# Fitting a Small Binder to a Mixed Protein Surface

The target is an antibiotic biosynthesis monooxygenase from Kutzneria, and the binder is a 91-residue miniprotein. The site poses a mixed chemical problem. At one end, the target's Tyr107 and Tyr108 offer aromatic rings beside Glu110, Leu112 and Val113. In the middle sit Arg116, Ser117 and Ser120. At the far end, Phe123 and Pro126 flank two acids, Asp124 and Asp125. A binder must therefore supply greasy surface, polar partners and well-placed charge all at once.

Target sequence: MAATEIRQPCEAPAGPRTLLRRRSHTTRRHSFGATCNDSPVILTIAEIRVRAGCGDAFVAASRGAIEHILSSPGCRSAKLTRSLEDPCRYLVITEWDSLESHTQQFYYSEHLVNWRSAVSEFFDDPPMVEHVSEVLDARGEL

Starting binder sequence: QSSEGYKIDITAASKEAHEALEELKEEYLEEAGSPRLSVEEADEFLEEAFEYMKENGVKLPFISMYFKGLSEPSKVRTYRYDKGKLEAIRQ

This is the structural model for those sequences.
Amino acid sequence: MAATEIRQPCEAPAGPRTLLRRRSHTTRRHSFGATCNDSPVILTIAEIRVRAGCGDAFVAASRGAIEHILSSPGCRSAKLTRSLEDPCRYLVITEWDSLESHTQQFYYSEHLVNWRSAVSEFFDDPPMVEHVSEVLDARGEL
Amino acid sequence: QSSEGYKIDITAASKEAHEALEELKEEYLEEAGSPRLSVEEADEFLEEAFEYMKENGVKLPFISMYFKGLSEPSKVRTYRYDKGKLEAIRQ
Repeated sequence: MAATEIRQPCEAPAGPRTLLRRRSHTTRRHSFGATCNDSPVILTIAEIRVRAGCGDAFVAASRGAIEHILSSPGCRSAKLTRSLEDPCRYLVITEWDSLESHTQQFYYSEHLVNWRSAVSEFFDDPPMVEHVSEVLDARGEL
Repeated sequence: QSSEGYKIDITAASKEAHEALEELKEEYLEEAGSPRLSVEEADEFLEEAFEYMKENGVKLPFISMYFKGLSEPSKVRTYRYDKGKLEAIRQ
């Protein structure tokens, strides 16, 4: 018997119609996967091409340097991935509170300079950067 | 010839410095008629960029130059301005 009423903060839709979250008569707190915070997330995808033979050194340098990205205000996460189809191709995928957190604050910051100082010697080309907004986030259970 | 040379990538901890250095880069690329600068053109760009950094006290500019050649392996030259010096970080 939980007398807990679940209240969600008012969301102000800023565009397309958004279904408000609602709770049915189910009152269990655990085993619900309702962990989402509804703030929109901006993802930045930076493609880095690394010179042939430099992959391991690039990864090693990145382990120590990725904290420069994470320490930038508004950065929520940072991940380095390597293409399975092309071993010289990497993606740095980062999550931000807003587009401006990346395009203004990080881009013109000591954080970016320090990141580039640690890793740019391994690059084959300047990174190519794309910003995307999450439209759907569907999770599989299996 | 013009199918090889340096691409220039500029980072700076200041929007003003970044935009000014980008403008300088674009001037060199327009005169070269190419998306890449020769070794001599890249060195001239660096010298002029260095003078800009000195005159304006630019904070933490970082310049990377990526060479592509027809018969040479790619390579990178990186430079950081700090305490009145443009220092090569790696070559």

In the starting model, the binder's Lys7, Arg36 and Lys68 face the acidic loop, its Asp9 pairs with the target's Arg116, and its His18 lies against the two tyrosines. Structures and outcomes alike are computed: a model judges each interface in silico, and nothing here is measured.

Each variant carries two replacements and is compared with the incumbent, the best design so far.

## 1. Positions 15 and 90

Problem: The replacements are isoleucine in place of Lys15 and methionine in place of Arg90. On the first helix, Lys15 lies against the target's Tyr108. On the last strand, Arg90 forms a salt bridge with the target's Glu121. Verdict on this pair?

Solution: Detrimental, by prediction; the incumbent stays. Ile15 still rests on Tyr108, but Met90 finds no steady partner. Nearby, His18 loses its hydrogen bond to the target's Tyr107, which may contribute to the decline.

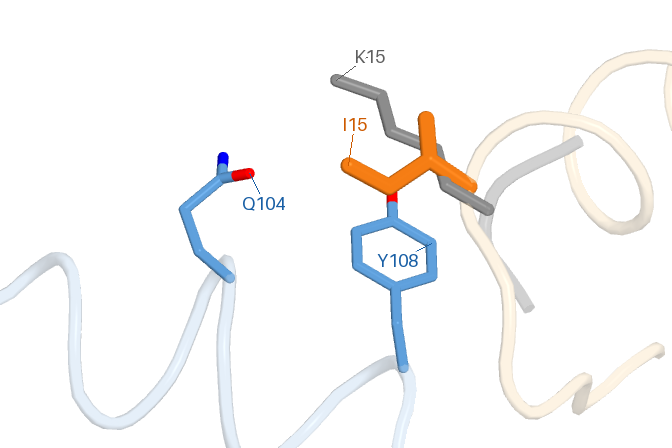
Close-up of isoleucine in place of the binder's Lys15, with the old side chain gray, the new one orange, and the target's Gln104 and Tyr108 blue. In every panel, a dashed line is a polar contact in that particular model; some don't hold up in repeat predictions, and the text doesn't count them.

## 2. Positions 12 and 59

Problem: The replacements are tyrosine in place of Ala12 and histidine in place of Lys59. Ala12, on the first strand, only grazes the target around Tyr107 to Val113; Lys59, in a loop, has no steady contact. Would you kindly say whether this variant binds more tightly or more loosely than the incumbent?

Solution: More loosely, the model predicts, so the incumbent stays. Tyr12 gains contact with the target's Tyr108, while neighboring Ala13 loses its hold on Ser109 and Glu110. The large ring probably crowds a spot that suits a small residue.

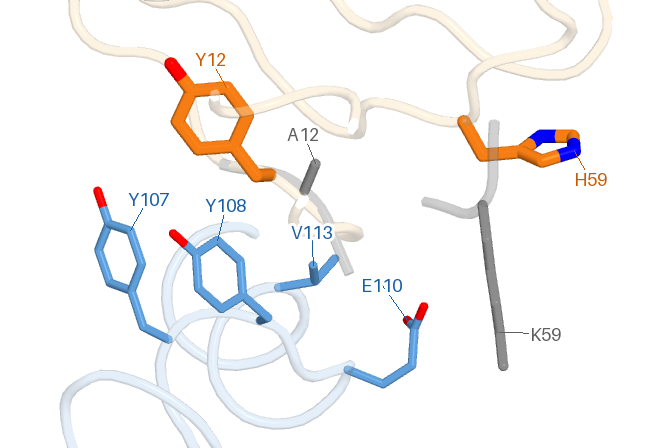
Close-up of tyrosine in place of the binder's Ala12 and histidine in place of Lys59, with the target's Tyr107, Tyr108, Glu110 and Val113.

## 3. Positions 39 and 89

Problem: The replacements are glutamate in place of Val39 and threonine in place of Ile89. Val39, on the second helix, does not touch the target; Ile89, on the last strand, just brushes Ser117. Evaluate the pair: better binder, worse binder, or equivalent?

Solution: Better binder, as predicted, and the new incumbent. Neither new side chain makes a steady contact, and Ser64 even loses a hydrogen bond to the target's Ser120. The contacts do not explain the gain. Both replacements are more polar, which may suit exposed positions.

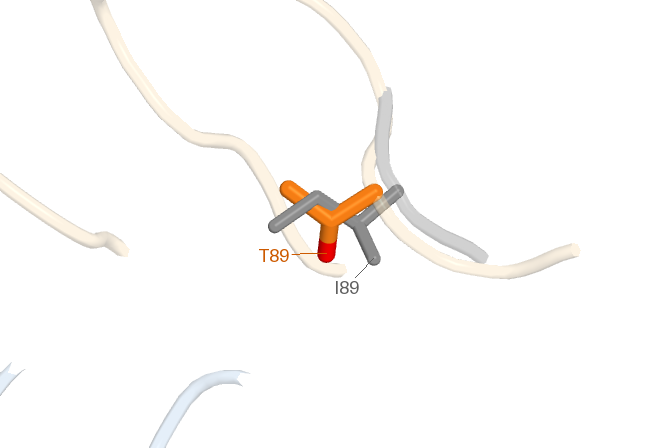
Close-up of threonine in place of the binder's Ile89, the old binder laid onto the new pose, with no target residue near enough to draw.

## 4. Positions 15 and 80

Problem: The replacements are tyrosine in place of Lys15 and lysine in place of Arg80. Lys15 lies against the target's Tyr108, and Arg80, on the third strand, hydrogen-bonds to Ser117. How does this variant stack up against the incumbent on binding?

Solution: Roughly level in the prediction, so the incumbent stays. Tyr15 keeps the contact with Tyr108, whereas Lys80 merely grazes Ser117, and the whole pose shifts. Perhaps ring-to-ring contact offsets the weaker polar one, though the pair cannot settle that.

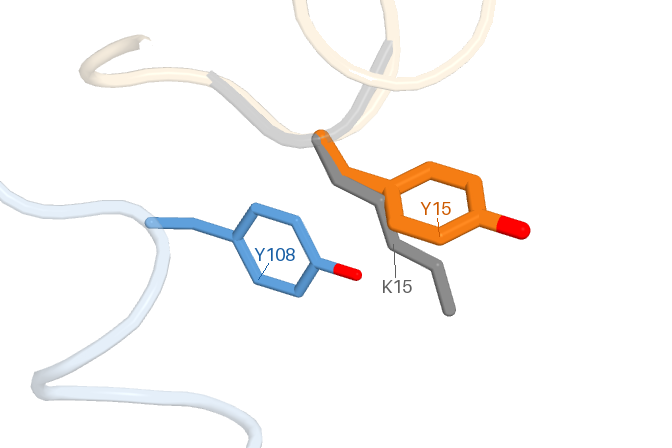
Close-up of tyrosine in place of the binder's Lys15, the old binder laid onto the new pose, with the target's Tyr108.

## 5. Positions 18 and 62

Problem: The replacements are phenylalanine in place of His18 and valine in place of Phe62. His18, on the first helix, touches the target's Tyr107 and Tyr108 and hydrogen-bonds to Tyr107. Phe62, on the second strand, covers Arg116, Ser117 and Ser120. What is the effect on how well the binder recognizes the target?

Solution: Recognition is predicted to suffer; the incumbent stays. Phe18 still covers both tyrosines but cannot replace the hydrogen bond, and the smaller Val62 reaches only Ser117. Lost polarity at one position and lost bulk at the other are both plausible causes. A new salt bridge from Lys59 to the target's Glu110 does not compensate.

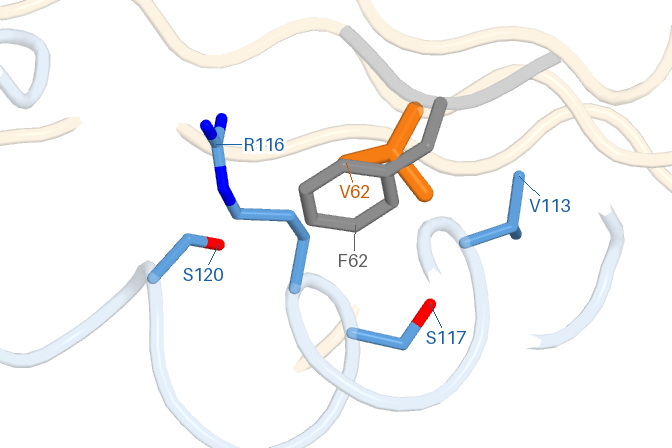
Close-up of valine in place of the binder's Phe62, with the target's Val113, Arg116, Ser117 and Ser120.

## 6. Positions 36 and 90

Problem: The replacements are histidine in place of Arg36 and leucine in place of Arg90. In the incumbent, Arg36 sits in a loop and only skims the target's Asp125, while Arg90 pairs with Glu121. Verdict on this variant?

Solution: Neutral, according to the model, and the incumbent stays. His36 has no steady contact. Leu90 keeps touching Glu121 without the salt bridge, so that charge pair may add little at this edge.

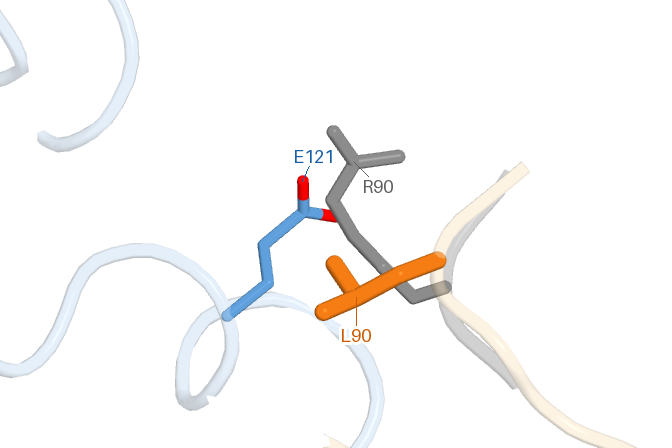
Close-up of leucine in place of the binder's Arg90, with the target's Glu121.

## 7. Positions 29 and 68

Problem: The replacements are phenylalanine in place of Leu29 and methionine in place of Lys68. Leu29, on the first helix, is away from the target. Lys68, in a loop, has no steady contact in the incumbent's current pose. Does this variant bind more tightly or more loosely?

Solution: Neither; predicted binding is about the same, and the incumbent stays. Both new residues also lack steady contacts. Lys15 gains a hydrogen bond to the target's Gln104 while Ser74 loses one to Asp124, a possible trade.

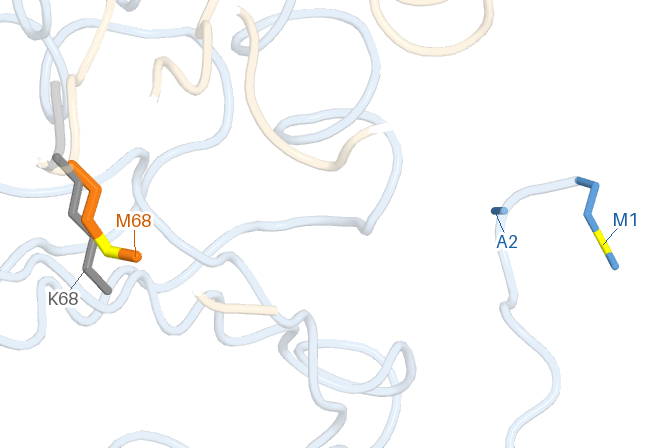
Close-up of methionine in place of the binder's Lys68, with the target's Met1 and Ala2.

## 8. Positions 19 and 26

Problem: The replacements are lysine in place of Glu19 and alanine in place of Glu26, both on the first helix. Glu19 scarcely meets the target's Tyr108, and Glu26 meets nothing. Better binder, worse binder, or equivalent?

Solution: Equivalent, on the model's estimate; the incumbent stays. Neither new residue has a steady contact. Although the pose shifts and Thr11, Lys15 and Lys68 pick up contacts, the prediction does not improve. These helix positions probably lie outside the working interface.

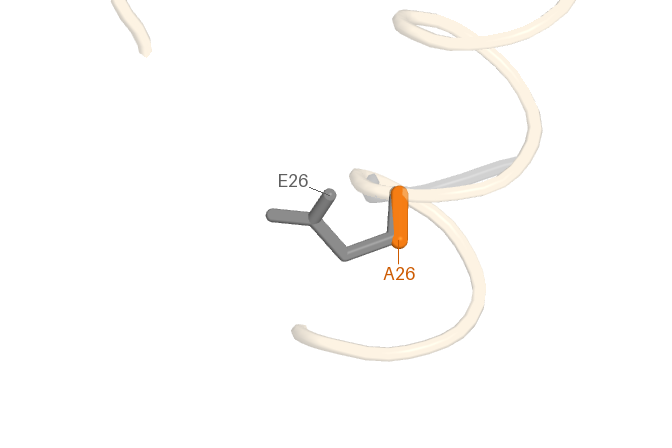
Close-up of alanine in place of the binder's Glu26, the old binder laid onto the new pose, with no target residue near enough to draw.

## 9. Positions 1 and 26

Problem: The replacements are arginine in place of Gln1 and leucine in place of Glu26. Neither the chain's first residue nor this helix residue steadily touches the target. How does the variant stack up against the incumbent?

Solution: About level with it, by prediction, so the incumbent stays. Arg1 and Leu26 make no steady contacts either. Changes of charge this far from the target seem to matter little.

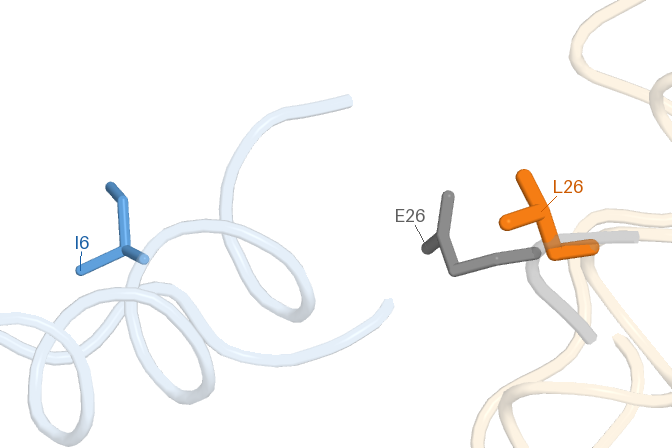
Close-up of leucine in place of the binder's Glu26, with the target's Ile6.

## 10. Positions 12 and 75

Problem: The replacements are arginine in place of Ala12 and arginine in place of Lys75. Ala12 lightly grazes the target's Tyr107, Tyr108, Ser109 and Val113; Lys75, on the third strand, has no steady contact. How do they affect recognition?

Solution: Recognition is predicted to suffer badly; the incumbent stays. Arg12 gains a salt bridge with the target's Glu110 and contacts Tyr108 and Val113, while Arg75 barely reaches Arg51. Yet the pose shifts, and Ala13, His18 and Leu60 lose contacts. The likely lesson is that added bulk at position 12 costs more than its new charge pair returns.

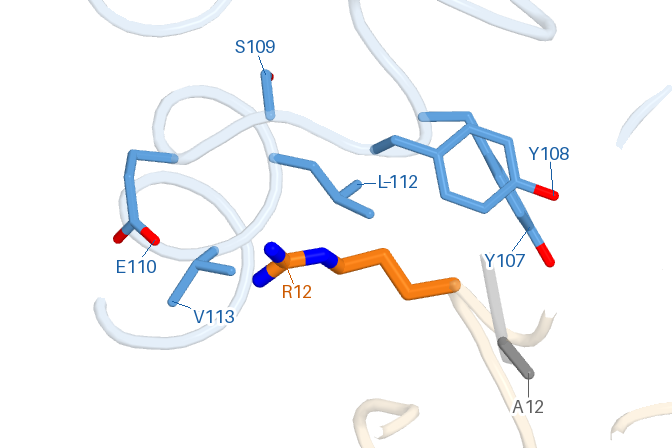
Close-up of arginine in place of the binder's Ala12, the old binder laid onto the new pose, with the target's Tyr107, Tyr108, Ser109, Glu110, Leu112 and Val113.

## 11. Positions 18 and 66

Problem: The replacements are tryptophan in place of His18 and alanine in place of Tyr66. His18 touches the target's two tyrosines and hydrogen-bonds to Tyr107. Tyr66, on the second strand, covers Phe123, Asp124, Asp125 and Pro126. Verdict on the pair?

Solution: Strongly detrimental, the model predicts, and the incumbent stays. The model cannot place this variant reliably, so its new contacts cannot be described. Removing Tyr66's broad aromatic surface is a plausible cause, but Trp18 may share the blame.

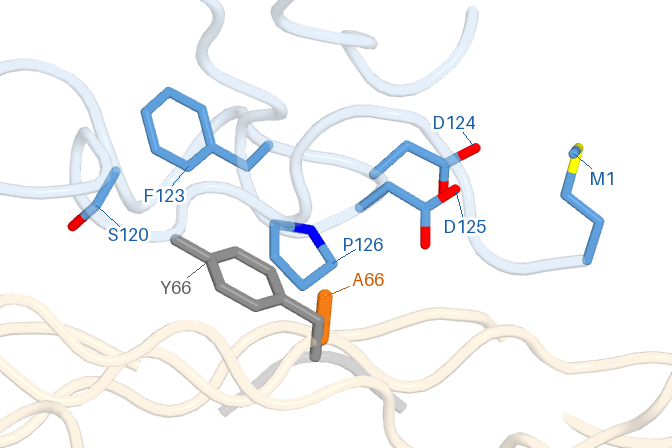
Close-up of alanine in place of the binder's Tyr66, with the target's Met1, Ser120, Phe123, Asp124, Asp125 and Pro126.

## 12. Positions 62 and 76

Problem: The replacements are leucine in place of Phe62 and alanine in place of Val76. Phe62 covers the target's Arg116, Ser117 and Ser120; Val76, on the third strand, touches Arg51 and Glu121. Is binding tighter or looser than the incumbent's?

Solution: Neither, on prediction; the incumbent stays. Leu62 retains Arg116 and Ser117, and Ala76 retains Glu121. Leucine probably preserves enough greasy bulk at position 62 to stand in for the ring.

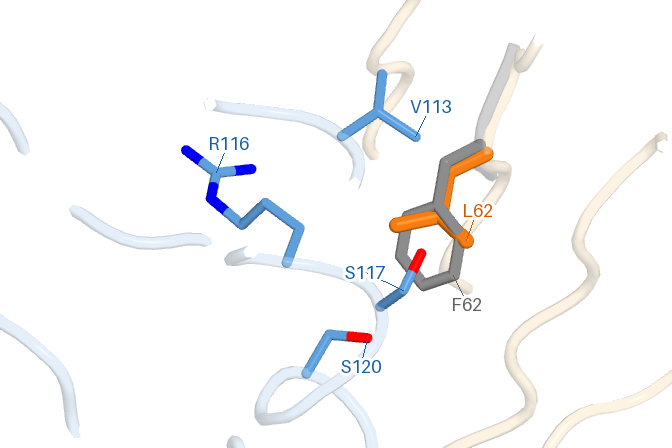
Close-up of leucine in place of the binder's Phe62, with the target's Val113, Arg116, Ser117 and Ser120.

## 13. Positions 14 and 29

Problem: The replacements are alanine in place of Ser14 and glycine in place of Leu29. Ser14, in a loop, just brushes the target's Tyr108, and Leu29 does not touch the target. Better, worse, or equivalent?

Solution: Worse binder, as modelled, so the incumbent stays. Ala14 brushes Tyr108 just as before, Gly29 touches nothing, and Thr11 even gains contact with Val113. The contacts do not explain the loss; the large loss of side-chain bulk at position 29 may disturb the binder itself.

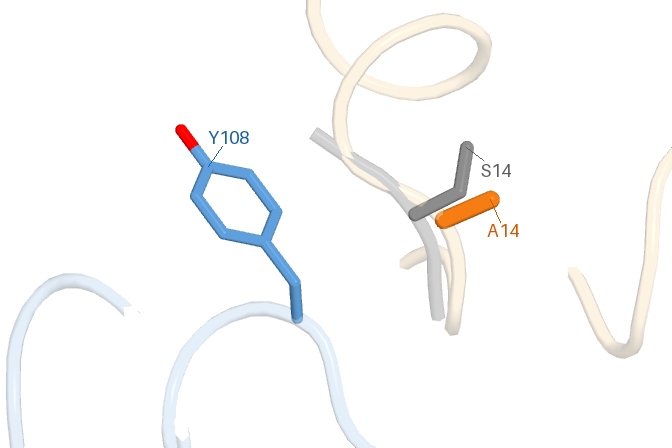
Close-up of alanine in place of the binder's Ser14, with the target's Tyr108.

## 14. Positions 1 and 71

Problem: The replacements are methionine in place of Gln1 and aspartate in place of Ser71. Gln1 and Ser71 both sit in loops without steady target contacts. How does this variant stack up?

Solution: Ahead of the incumbent, by prediction, and it takes over that role. Met1 and Asp71 also make no steady contacts, though Lys68 now rests against the target's Asp124. That small change hardly accounts for the gain, and the cause stays open.

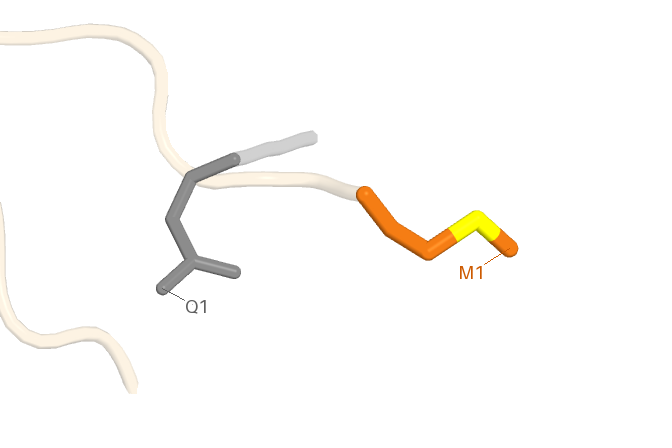
Close-up of methionine in place of the binder's Gln1, the old binder laid onto the new pose, with no target residue near enough to draw.

## 15. Positions 13 and 60

Problem: The replacements are glycine in place of Ala13 and isoleucine in place of Leu60. Ala13, in a loop, touches the target's Ser109 and Glu110. Leu60, on the second strand, rests on Glu110 and Val113. What happens to recognition?

Solution: Recognition is predicted to drop sharply, and the incumbent stays. Gly13 only grazes its neighbors, and Ile60 has no steady contact. Lost greasy contact around Glu110 and Val113 is a likely reason, although the two replacements cannot be separated.

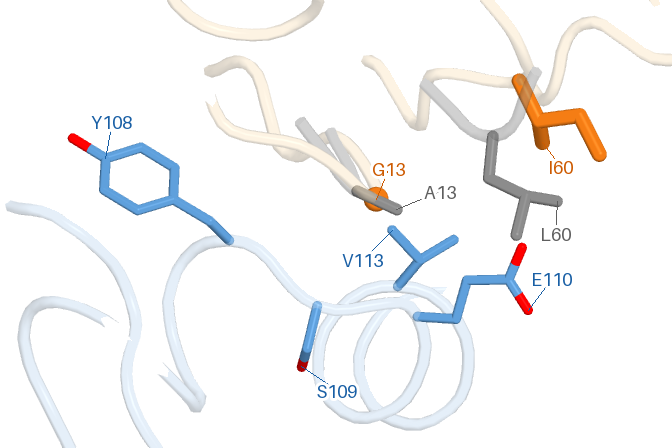
Close-up of glycine in place of the binder's Ala13 and isoleucine in place of Leu60, with the target's Tyr108, Ser109, Glu110 and Val113.

## 16. Positions 64 and 68

Problem: The replacements are asparagine in place of Ser64 and glutamate in place of Lys68. Ser64, on the second strand, barely meets the target's Ser120. Lys68 now forms salt bridges with Asp124 and Asp125 and hydrogen-bonds to the backbone of Asp124. Verdict on this variant?

Solution: Detrimental, and by a wide predicted margin; the incumbent stays. Asn64 gains a hydrogen bond to Ser120, but Glu68 makes no steady contact. Placing a negative charge near two target acids is probably unfavorable.

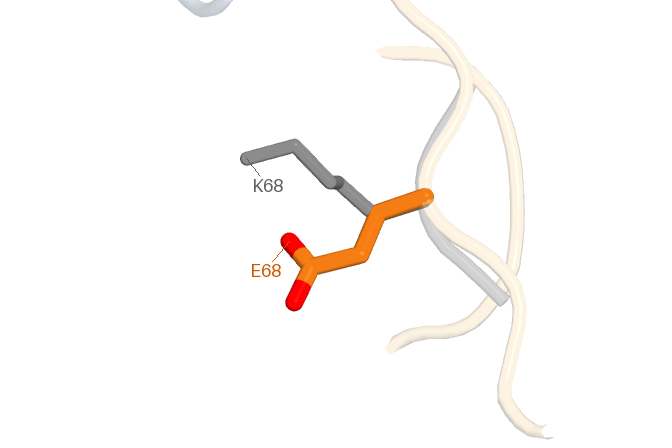
Close-up of glutamate in place of the binder's Lys68, the old binder laid onto the new pose, with no target residue near enough to draw.

## 17. Positions 18 and 74

Problem: The replacements are serine in place of His18 and glutamate in place of Ser74. His18 covers the target's Tyr107 and Tyr108 and hydrogen-bonds to Tyr107; Ser74, in a loop, hydrogen-bonds to Asp124. Does the variant bind more tightly or more loosely?

Solution: More loosely, the prediction says, so the incumbent stays. Ser18 touches only Tyr108, and Glu74 puts a like charge close to Asp124. Lost ring contact and charge repulsion could each contribute.

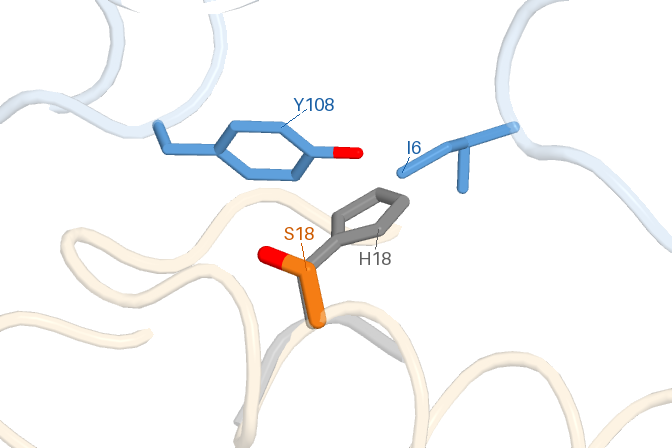
Close-up of serine in place of the binder's His18, the old binder laid onto the new pose, with the target's Ile6 and Tyr108.

## 18. Positions 11 and 61

Problem: The replacements are methionine in place of Thr11 and alanine in place of Pro61. Thr11, on the first strand, rests on the target's Leu112; Pro61, on the second, has no steady contact. Better binder, worse binder, or equivalent?

Solution: Better binder, in the model's view, and the new incumbent. Met11 covers both Leu112 and Arg116, while Ala61 barely brushes Val113. The longer, greasier side chain plausibly helps, even though Arg36 and Lys68 lose salt bridges with the target's Asp125.

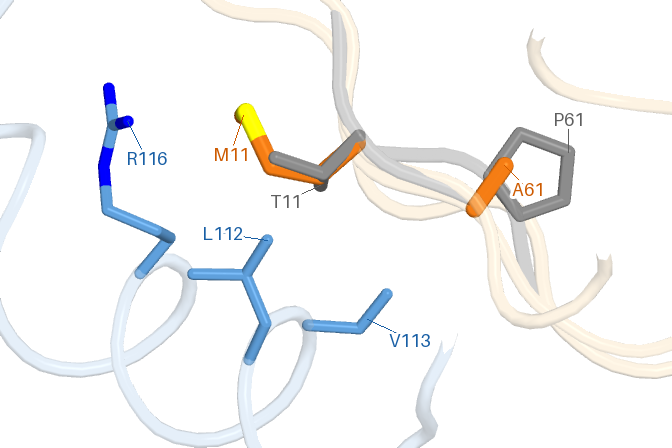
Close-up of methionine in place of the binder's Thr11 and alanine in place of Pro61, with the target's Leu112, Val113 and Arg116.

## 19. Positions 62 and 66

Problem: The replacements are tryptophan in place of Phe62 and arginine in place of Tyr66. Phe62 covers the target's Arg116, Ser117 and Ser120. Tyr66 hydrogen-bonds to Arg116 and covers Phe123 through Pro126. How does this variant stack up?

Solution: Far behind the incumbent, by prediction, so the incumbent stays. Trp62 touches Arg116 and Ser120, and Arg66 still meets Phe123, Asp124 and Asp125. However, the pose shifts, and Asp9 loses its salt bridge with Arg116. A positive charge near that arginine is a plausible problem.

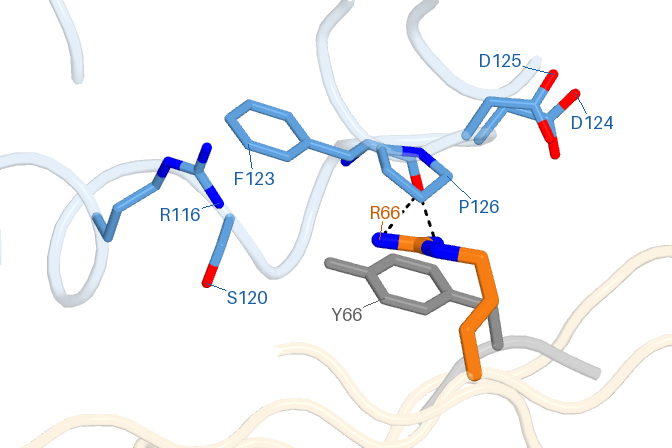
Close-up of arginine in place of the binder's Tyr66, with the target's Arg116, Ser120, Phe123, Asp124, Asp125 and Pro126.

## The overall best

The variant with Met11 and Ala61 remains the best design. It also carries Glu39, Thr89, Met1 and Asp71, and is predicted to bind far better than the starting design.

Final binder sequence: MSSEGYKIDIMAASKEAHEALEELKEEYLEEAGSPRLSEEEADEFLEEAFEYMKENGVKLAFISMYFKGLDEPSKVRTYRYDKGKLEATRQ

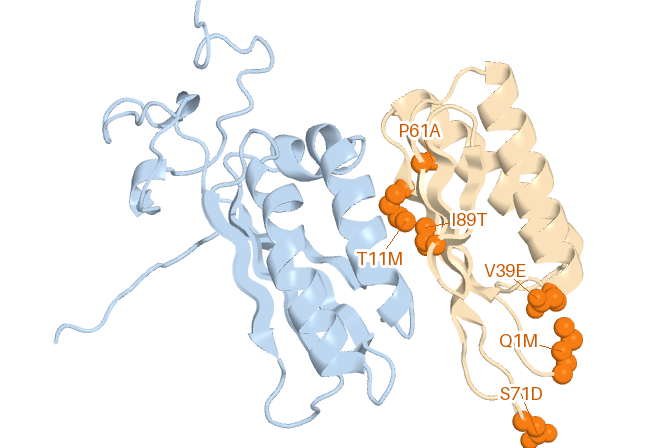
The whole final complex, with the target pale blue, the binder pale orange, and side chains that differ from the start shown as orange spheres.

## What this target wants from a binder

The predictions favor keeping an aromatic residue at position 66, over the target's Phe123 to Pro126; both variants lacking it fall far behind, each alongside a second replacement. Position 62 favors greasy bulk: phenylalanine serves, leucine appears to substitute, and valine and tryptophan occur only in weaker variants.

Near the target's tyrosines, histidine at 18 looks best, combining ring contact with a hydrogen bond. Phenylalanine, tryptophan and serine all appear in losing pairs. Keep position 12 small, and treat Ala13 and Leu60 as a pair worth preserving. Methionine at 11 is a promising cover for Leu112 and Arg116.

Facing Asp124 and Asp125, avoid added negative charge at 68 and 74. Lysine at 68 fits the acidic loop, although methionine there came out level in one pose. Lys7 and Asp9 make sensible charge pairs with Asp125 and Arg116, but neither was varied. Arg90 seems more replaceable.

Finally, some predicted gains came from positions with little or no target contact. Those pairs deserve separate tests before anyone draws a rule from them.